# Reshaping a minibinder interface by substitution

The starting design is a 66-residue helical minibinder that sits against a bacterial target, a large polyvalent protein associated domain-containing protein.

Target sequence: MTVERLKLLITVKTYPIPSAKYDELVCTAGVTEEGSFIRLYPIRFRDLPFSQQYAKYQWIEVDAEKHAGRDSRKESYRPREDTLKIVGEKIGTQNNWAERARYALRKRAPSMEALWEQQKQDRTSLGIIRPREIFDLEIAADSANWNPRFLDAMKQQRLWDDRSATHEPPRKVPWKFHYHFRCDDERCKGNHRMMIEDWEAGALYWRCVDEGATPDKAAQKVRQKFFDQMCAPKIDTHFFVGTVLEHGTWVIIGVFWPEKETLGPLFDGNP

Starting design: MLTPQEKQAKRIALSFDDPRLDRIFERLKGNPAARDRLSRILARLVERGIISREEQRRVLRRVGLI

Computed backbone of the complex, before any changes:
């Protein structure tokens, strides 16, 4: 396996989940300067030194090698965490997210249908799409507890880990959130239902609970942010999407939500 | 100080390859008056050194004027 020095702009972090193989699974994704997608896992993000805890829209460099074995996905790399370096300040949202869009939208796919076809051809497993219409963010009940076998395996793995884990297992969000939407594609039946697995959604949920919200009210706060705000009529919402390794299901892993570009002044004036 | 139309034209020229602008370009193709206003404003922005001739040309091709 060949080790490469990768440079990528971080666009996505998923909420951590227990993993028997990797202790705590956080998938990080981003784009190169050319707009190509990269997935990095495993990363024990909460165990990284503060100086290495990257934010969304920071450039990082890291030594990594292509995943082998069960992961044949085009974009998947195993990082060497000790080589990870943050190489710049966080890109801001000035000029309606222009600098972020320069990289994140460079290889935007036309639709989920297009990504499904591309996946068949070359094992593409990451992308960004602009839905035609977003109908809802559904709140569905889920278990409040991780699978006990999953937790037991993680605890046994930590006993053998040379680097002692200092964190509690990640808290499980007792809800699943699904976006309902359609793509601008003639093949689209108008019935996409895709779960969101964004670090920020989980973090928002637990911040609300820690501040005194009930589980139901905290879920509503997530919907207020991720649907009422991020999918408002004036927002040009895009979804970062990717597949989950274990069953290949496409999920939404991040939301890109600048304001829509407007035609007002050019259509309002005289010649 | 740039007028609102000049600000919009400048943003279009500097970000012409941004996929967020696709719907704007399609609407401009369907509105000759707005397309002609854009062309005149871009010419003035080039003359004033605010955008380059290359940036002007890319936009004009994208909306079908050249």
């Amino acid at each position: 396996m060949t080790v490469e020095r990768l440079k990528l702009l971080i666009t996505v972090k998923t909420y951590p989940i227990p993993s028997a193989k990797y202790d705590e699974l956080v998938c990080t994704a981003g784009v190169t300067e050319e707009g190509s997608f990269i997935r990095l896992y495993p990363i024990r993000f909460r165990d990284l030194p503060f100086s290495q805890q990257y934010a969304k829209y920071q450039w990082i460099e890291v030594d990594a090698e292509k995943h082998a074995g069960r992961d044949s996905r085009k974009e998947s790399y195993r990082p060497r965490e000790d080589t990870l370096k943050i190489v710049g300040e966080k890109i801001g949202t000035q000029n309606n997210w222009a600098e972020r869009a320069r990289y994140a939208l460079r290889k935007r796919a036309p639709s989920m249908e297009a990504l499904w076809e591309q996946q068949k051809q070359d094992r593409t497993s990451l992308g960004i799409i602009r839905p035609r219409e977003i109908f809802d963010l559904e709140i569905a009940a889920d278990s409040a507890n991780w699978n006990p076998r999953f937790l037991d395996a993680m605890k046994q793995q930590r006993l053998w880990d040379d680097r002692s884990a200092t964190h509690e297992p990640p808290r499980k969000v007792p809800w699943k959130f699904h976006y309902h939407f359609r793509c601008d594609d003639e093949r689209c039946k108008g019935n996409h239902r895709m779960m969101i697995e964004d670090w920020e959604a989980g973090a928002l949920y637990w911040r609300c609970v820690d501040e005194g919200a009930t589980p139901d009210k905290a879920a509503q706060k997530v919907r207020q942010k991720f649907f009422d705000q991020m999918c408002a009529p004036k927002i040009d919402t895009h979804f970062f999407v990717g597949t989950v390794l274990e069953h290949g299901t496409w999920v939404i892993i991040g939301v890109f939500w600048p304001e829509k570009e407007t035609l007002g002044p050019l259509f309002d004036g005289n010649p | 100080m740039l007028t609102p139309q000049e600000k919009q034209a400048k943003r279009i020229a500097l970000s012409f390859d941004d996929p967020r602008l696709d719907r704007i370009f399609e609407r401009l193709k369907g509105n000759p008056a707005a397309r002609d206003r854009l062309s005149r404003i871009l010419a003035r922005l080039v003359e004033r050194g605010i955008i380059s001739r290359e940036e002007q040309r890319r936009v004009l091709r994208r909306v079908g004027l050249i």

The binder's three interface helices all meet the target's C-terminal stretch. In helix 1, P4, Q5 and Q8 lie against target P265, while R11 pairs with target E261. Helix 2 begins with P19 and R20 beside target L105. Farther along, binder R27, L28, N31 and A34 surround target F267, and R37 and L38 of helix 3 meet target L266.

All structures and changes in binding described here are computed, not measured. Each step modifies the baseline, meaning the best design so far.

## Step 1: D18L + I24K

Binder D18, in a loop, grazes target A101 and L105, while I24 in helix 2 rests on target E261 and L263. The model says the pair weakens the interface, so the baseline stands. No reliable pose emerges. Lysine may suit L263 poorly, but the two substitutions cannot be separated.

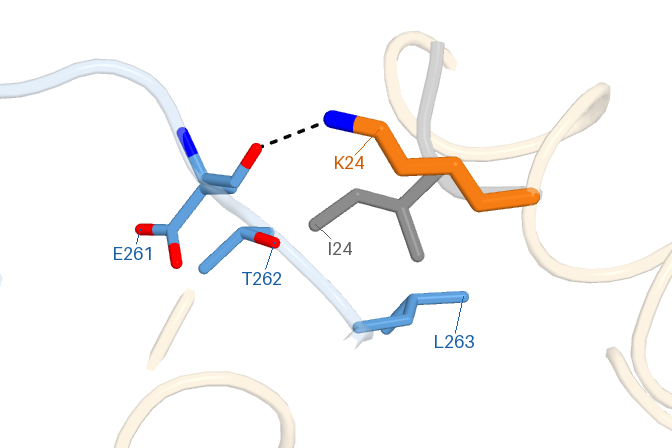
I24K is shown with the old side chain in gray, the new one in orange, and target E261, T262 and L263 in blue. Only one of the repeated predictions is pictured each time, with dashes for its possible hydrogen bonds; the description keeps to bonds found in a majority of the models.

## Step 2: P19W + R20E

Binder P19 contacts target L105 and R108, and its backbone hydrogen-bonds to R108. R20 bonds to the backbone of target N96 and lies along A101, L105 and P258. The predicted outcome against the baseline is a loss. The variant's placement is uncertain; reversing a charge near acidic target E261 is one plausible cause, and tryptophan's bulk is another.

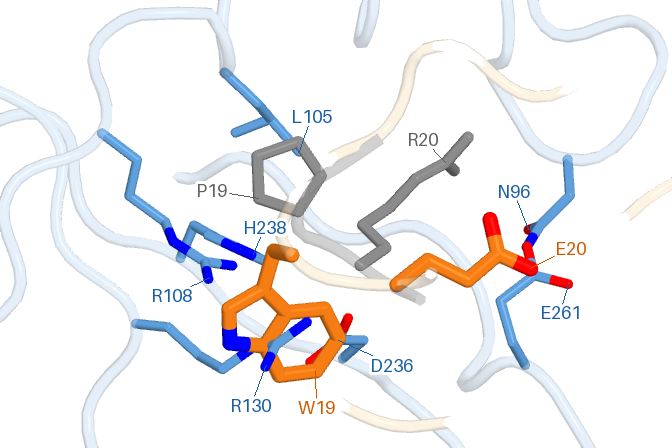
P19W + R20E is overlaid on the baseline pose near target N96, L105, R108 and E261.

## Step 3: R37F

Binder R37 hydrogen-bonds to the target backbone at L266 and G269 and packs along G269, N270 and P271. It would seem that R37F leaves predicted affinity lower. No dependable pose results, but phenylalanine's side chain cannot donate hydrogen bonds to backbone carbonyls, which probably matters here.

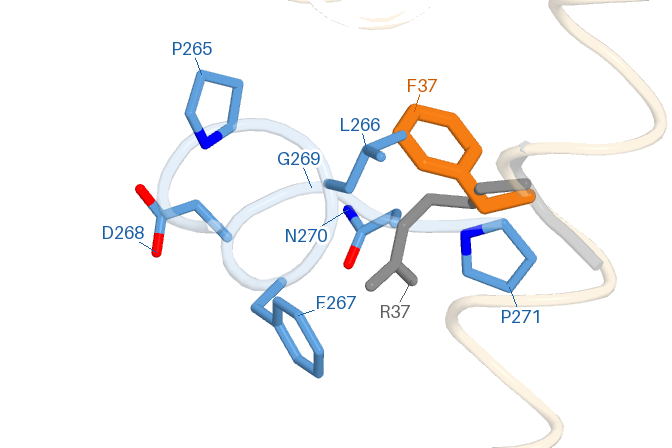
R37F is overlaid on the baseline pose beside target P265 through P271.

## Step 4: N31S + R37Y

Binder N31, in the loop before helix 3, touches target F267, and R37 holds the neighboring target backbone. Placed in the baseline, the pair shifts computed binding unfavorably. The modelled complex is too uncertain to show contacts, and either substitution could be responsible.

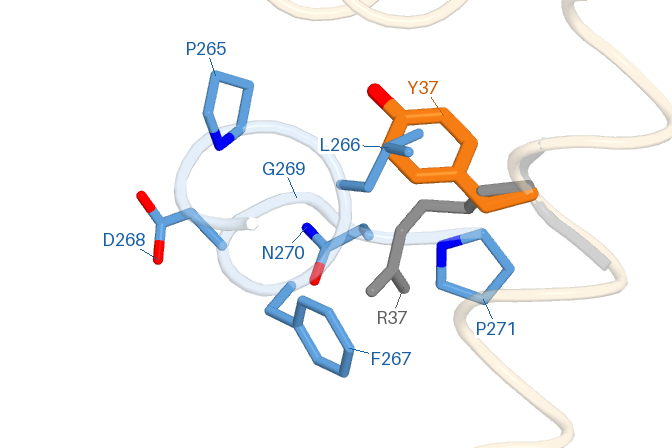
R37Y from the paired variant is superimposed on the baseline pose near target L266, F267 and G269.

## Step 5: R37Y

Tyrosine now replaces R37, the partner of target L266 and G269, with N31 unchanged. The model says this alone weakens the interface, again without a trustworthy pose. Both aromatic replacements are set aside, suggesting that a ring, even with a hydroxyl, cannot reproduce arginine's flexible reach and hydrogen bonding.

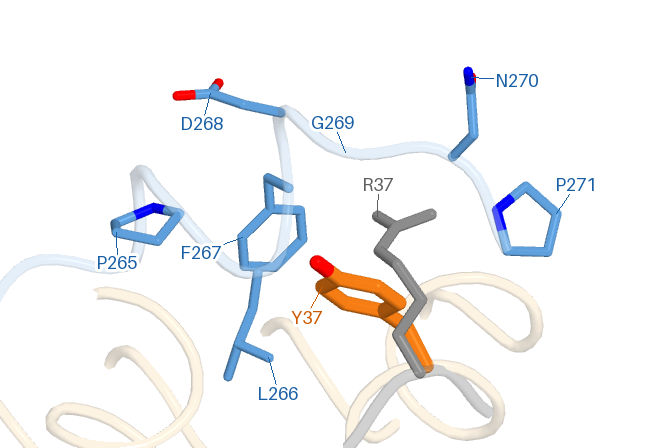
R37Y alone is superimposed on the baseline pose beside target P265 through P271.

## Step 6: Q8N + R20I

Binder Q8 packs against target P265 and L266 and bonds to the L266 backbone; R20 bonds to target N96. Compared with the baseline, the predicted outcome is a loss. The new contacts are uncertain. Asparagine may be too short to reach, and isoleucine has no polar group, so either could cost a hydrogen bond.

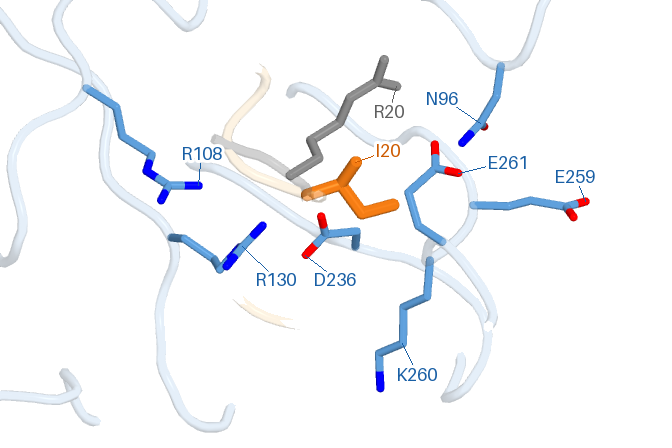
R20I is laid onto the baseline pose near target N96, D236 and E261.

## Step 7: Q5W

Binder Q5, in helix 1, rests on target P265 and hydrogen-bonds to its backbone. It would seem that Q5W leaves predicted affinity higher, and it enters the baseline.

W5 keeps those contacts and extends to target N270 and P271, probably because its broad ring covers more of the target's tail. Elsewhere, binder D17 gains a salt bridge to target R102, while binder L21 and I24 lose their packing against target E261 and L263, respectively.

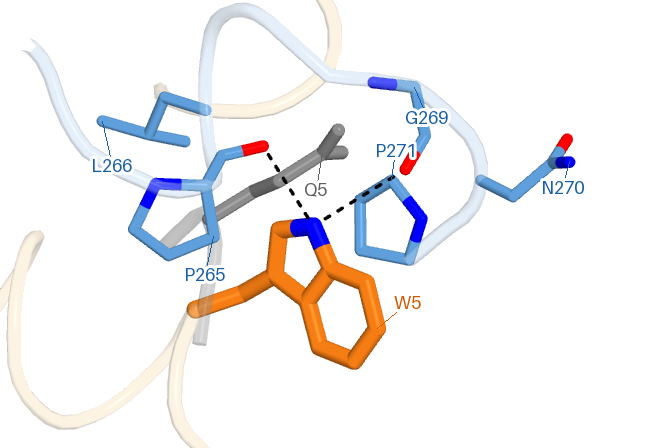
Q5W is shown with target P265, L266, G269, N270 and P271.

## Step 8: R20E + R23K

In this baseline, binder R20 bonds to target N96, touches L105 and P258, and forms a salt bridge with E261. Its helix 2 neighbor R23 has no lasting target contact. The pair shifts computed binding very unfavorably and is dropped. No clear pose emerges, but repulsion between E20 and target E261 seems a likelier cause than the conservative R23K.

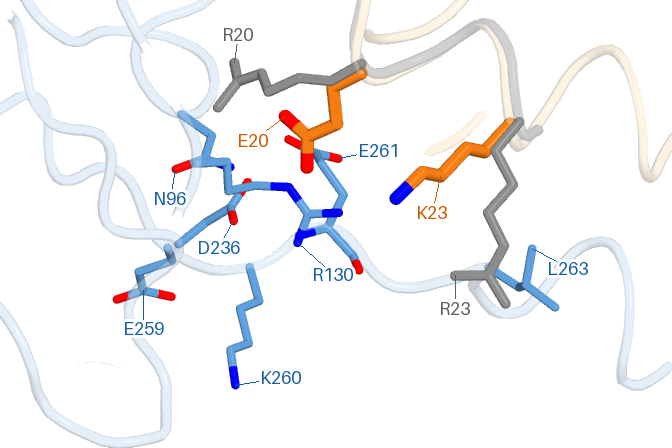
R20E + R23K is overlaid on the baseline pose near target N96, R130 and E261.

## Step 9: D17E

Binder D17, in the loop before helix 2, forms a salt bridge with target R102. The model says D17E strengthens the interface, and it is carried forward. E17 retains R102 and also pairs with target R106, presumably because an extra methylene extends the charge's reach. Binder R20 meanwhile loses contact with target P258.

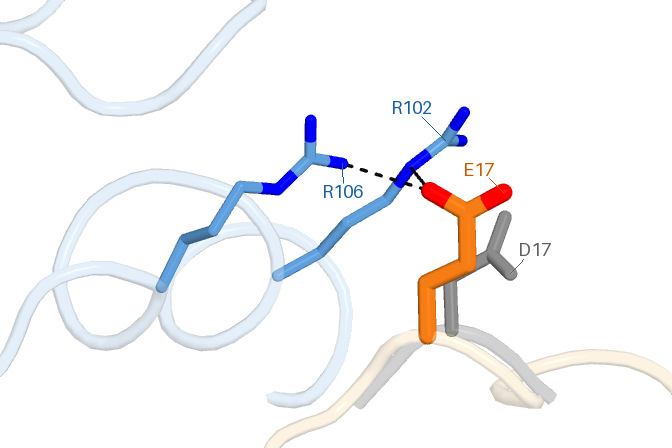
D17E is shown with target R102 and R106.

## Step 10: L28V

Binder L28, in helix 2, lies against target F267. The predicted outcome relative to the baseline is a large loss, so leucine stays. V28 still touches F267, but contacts disappear elsewhere: binder P4 leaves target P265, and both W5 and R37 lose interactions with target G269. The shorter, β-branched valine may alter how the whole target tail is seated.

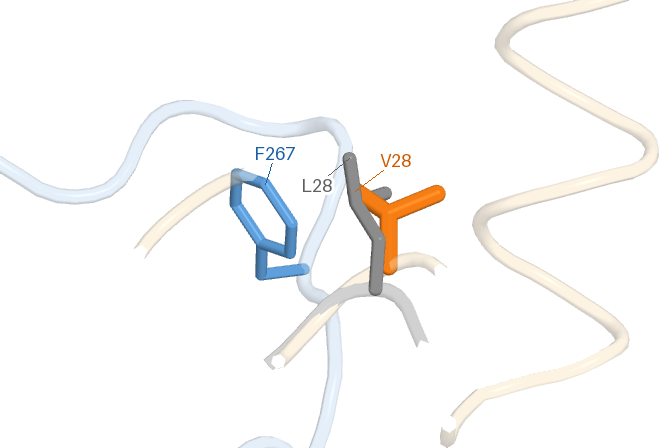
L28V is shown with target F267.

## Step 11: S15T + I41V

Binder S15, in helix 1, only brushes target A98, and I41, in helix 3, contacts target P271. The pair would seem to leave predicted affinity higher, and both substitutions are kept.

T15 packs against target N95 and A98, whereas V41 makes no persistent contact. Binder P4, W5 and R11 gain packing with target P271, G269 and N95, respectively, although W5 loses a hydrogen bond to G269 and binder R37 leaves P271. Threonine's added methyl group may fill a gap, but its effect is not isolated.

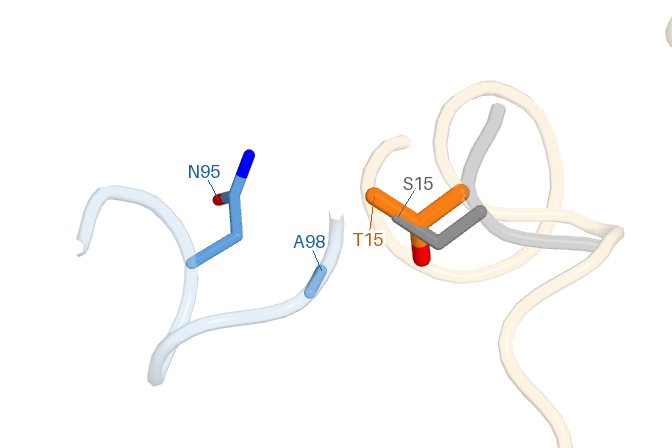
S15T is shown with target N95 and A98.

## Step 12: R20T + K29S

Binder R20 engages target N96, L105 and E261, while K29, later in helix 2, has no regular target partner. Placed in the baseline, the pair shifts modelled binding sharply for the worse and is discarded. The pose is unresolved, but threonine is short and neutral, so it probably forfeits the E261 salt bridge.

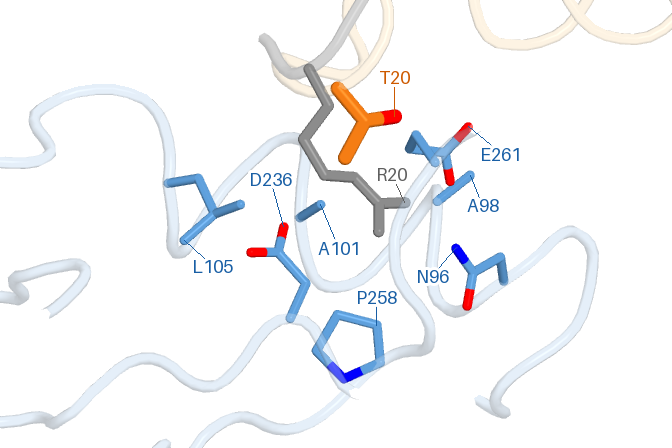
R20T is laid onto the baseline pose near target N96, L105 and E261.

## Step 13: R20K + N31H

Binder R20 links the backbone of target N96 with the charge of E261, and binder N31 touches target F267. The model says the pair strengthens the interface, making it the new baseline.

K20 preserves the hydrogen bond and salt bridge and adds packing against target N96, A101 and P258. H31 stays on F267. Binder P19 and I24 pick up target A101 and L263, respectively, while binder D18 comes near the like charge of E261. Lysine's slimmer tip may fit better, though histidine could also contribute.

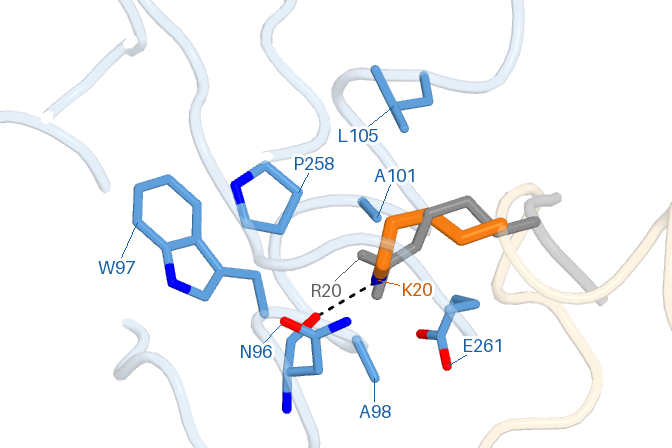
R20K is shown with target N96, A101, L105, P258 and E261.

## Step 14: D18T + L38K

Binder D18 now touches target A98 and sits near E261, while L38 covers target L266. Against the baseline, the predicted outcome is a large loss, with no convincing pose. Putting a charge against hydrophobic L266 may outweigh any relief of repulsion at position 18, although neither change is tested alone.

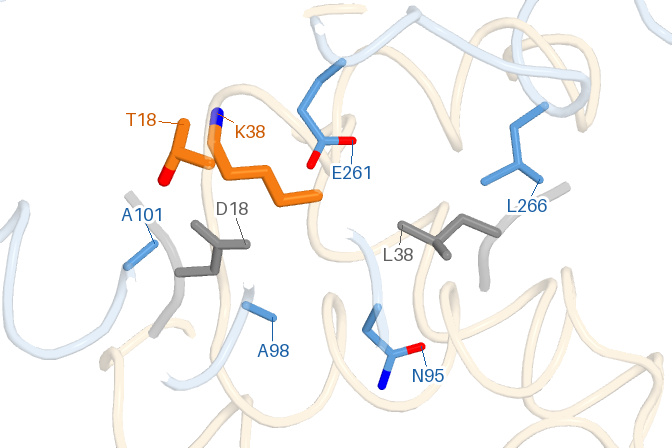
D18T + L38K is overlaid on the baseline pose near target A98, E261 and L266.

## Step 15: D18V + K20Y

Binder D18 rests on target A98, and K20 joins target N96 and E261. It would seem that the pair leaves predicted affinity much lower, so neither is retained. New contacts cannot be assigned reliably. Tyrosine lacks the charge for the salt bridge, and losing aspartate might also disturb the binder's loop.

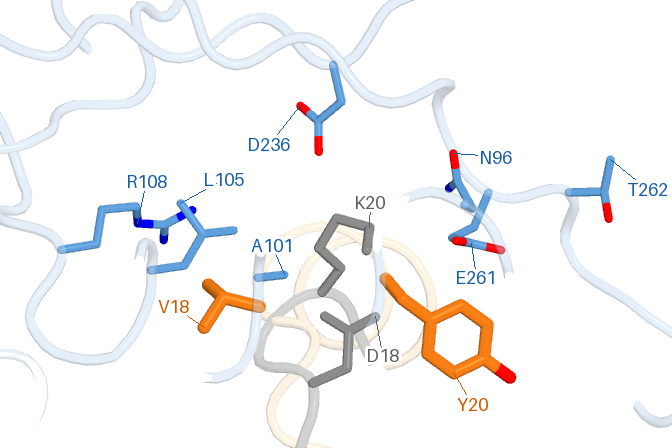
D18V + K20Y is shown with target N96, A101, L105 and E261.

## Step 16: K20H + I24L

Binder K20 reaches target N96 and E261, and I24 lies against target L263. Placed in the baseline, the pair shifts computed binding very unfavorably and is set aside. The pose is again uncertain. Histidine, shorter and mostly neutral, probably replaces lysine poorly, though altered branching at position 24 may matter too.

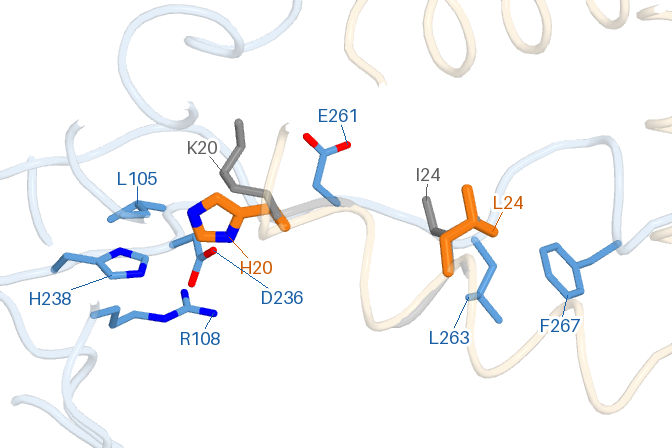
K20H + I24L is superimposed on the baseline pose near target L105, E261 and L263.

## The final design: Q5W + S15T + D17E + R20K + N31H + I41V

The best design is the baseline from step 13. It is predicted to bind far better than the start, and its interface is modelled with confidence.

Final sequence: MLTPWEKQAKRIALTFEDPKLDRIFERLKGHPAARDRLSRVLARLVERGIISREEQRRVLRRVGLI

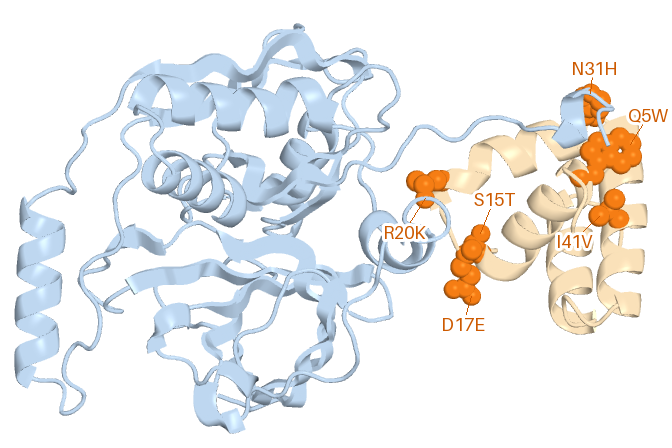
The whole final complex is shown with the target in pale blue, the binder in pale orange, and side chains that differ from the start as orange spheres.

## What this target wants from a binder

Along the target's tail, the predictions favor close packing combined with hydrogen bonds to its backbone. Binder position 5 benefits from a broad tryptophan ring against target P265 and P271, while binder Q8 and R37 supply long hydrogen-bond donors. Binder I24, L28 and L38 provide nonpolar cover for target L263, F267 and L266, respectively.

Nearby, the predictions favor complementary charges with enough reach: glutamate at binder position 17 for target R102, and a long, positive side chain at position 20 between target N96 and E261. Binder T15, K20, H31 and V41 all arrive in pairs, so their individual benefits remain uncertain.

The clearest changes to avoid, according to the predictions, are valine at binder position 28 and phenylalanine or tyrosine at 37. Paired substitutions also argue, less directly, against removing the positive charge at 20, replacing D18, or putting lysine at the nonpolar positions 24 and 38.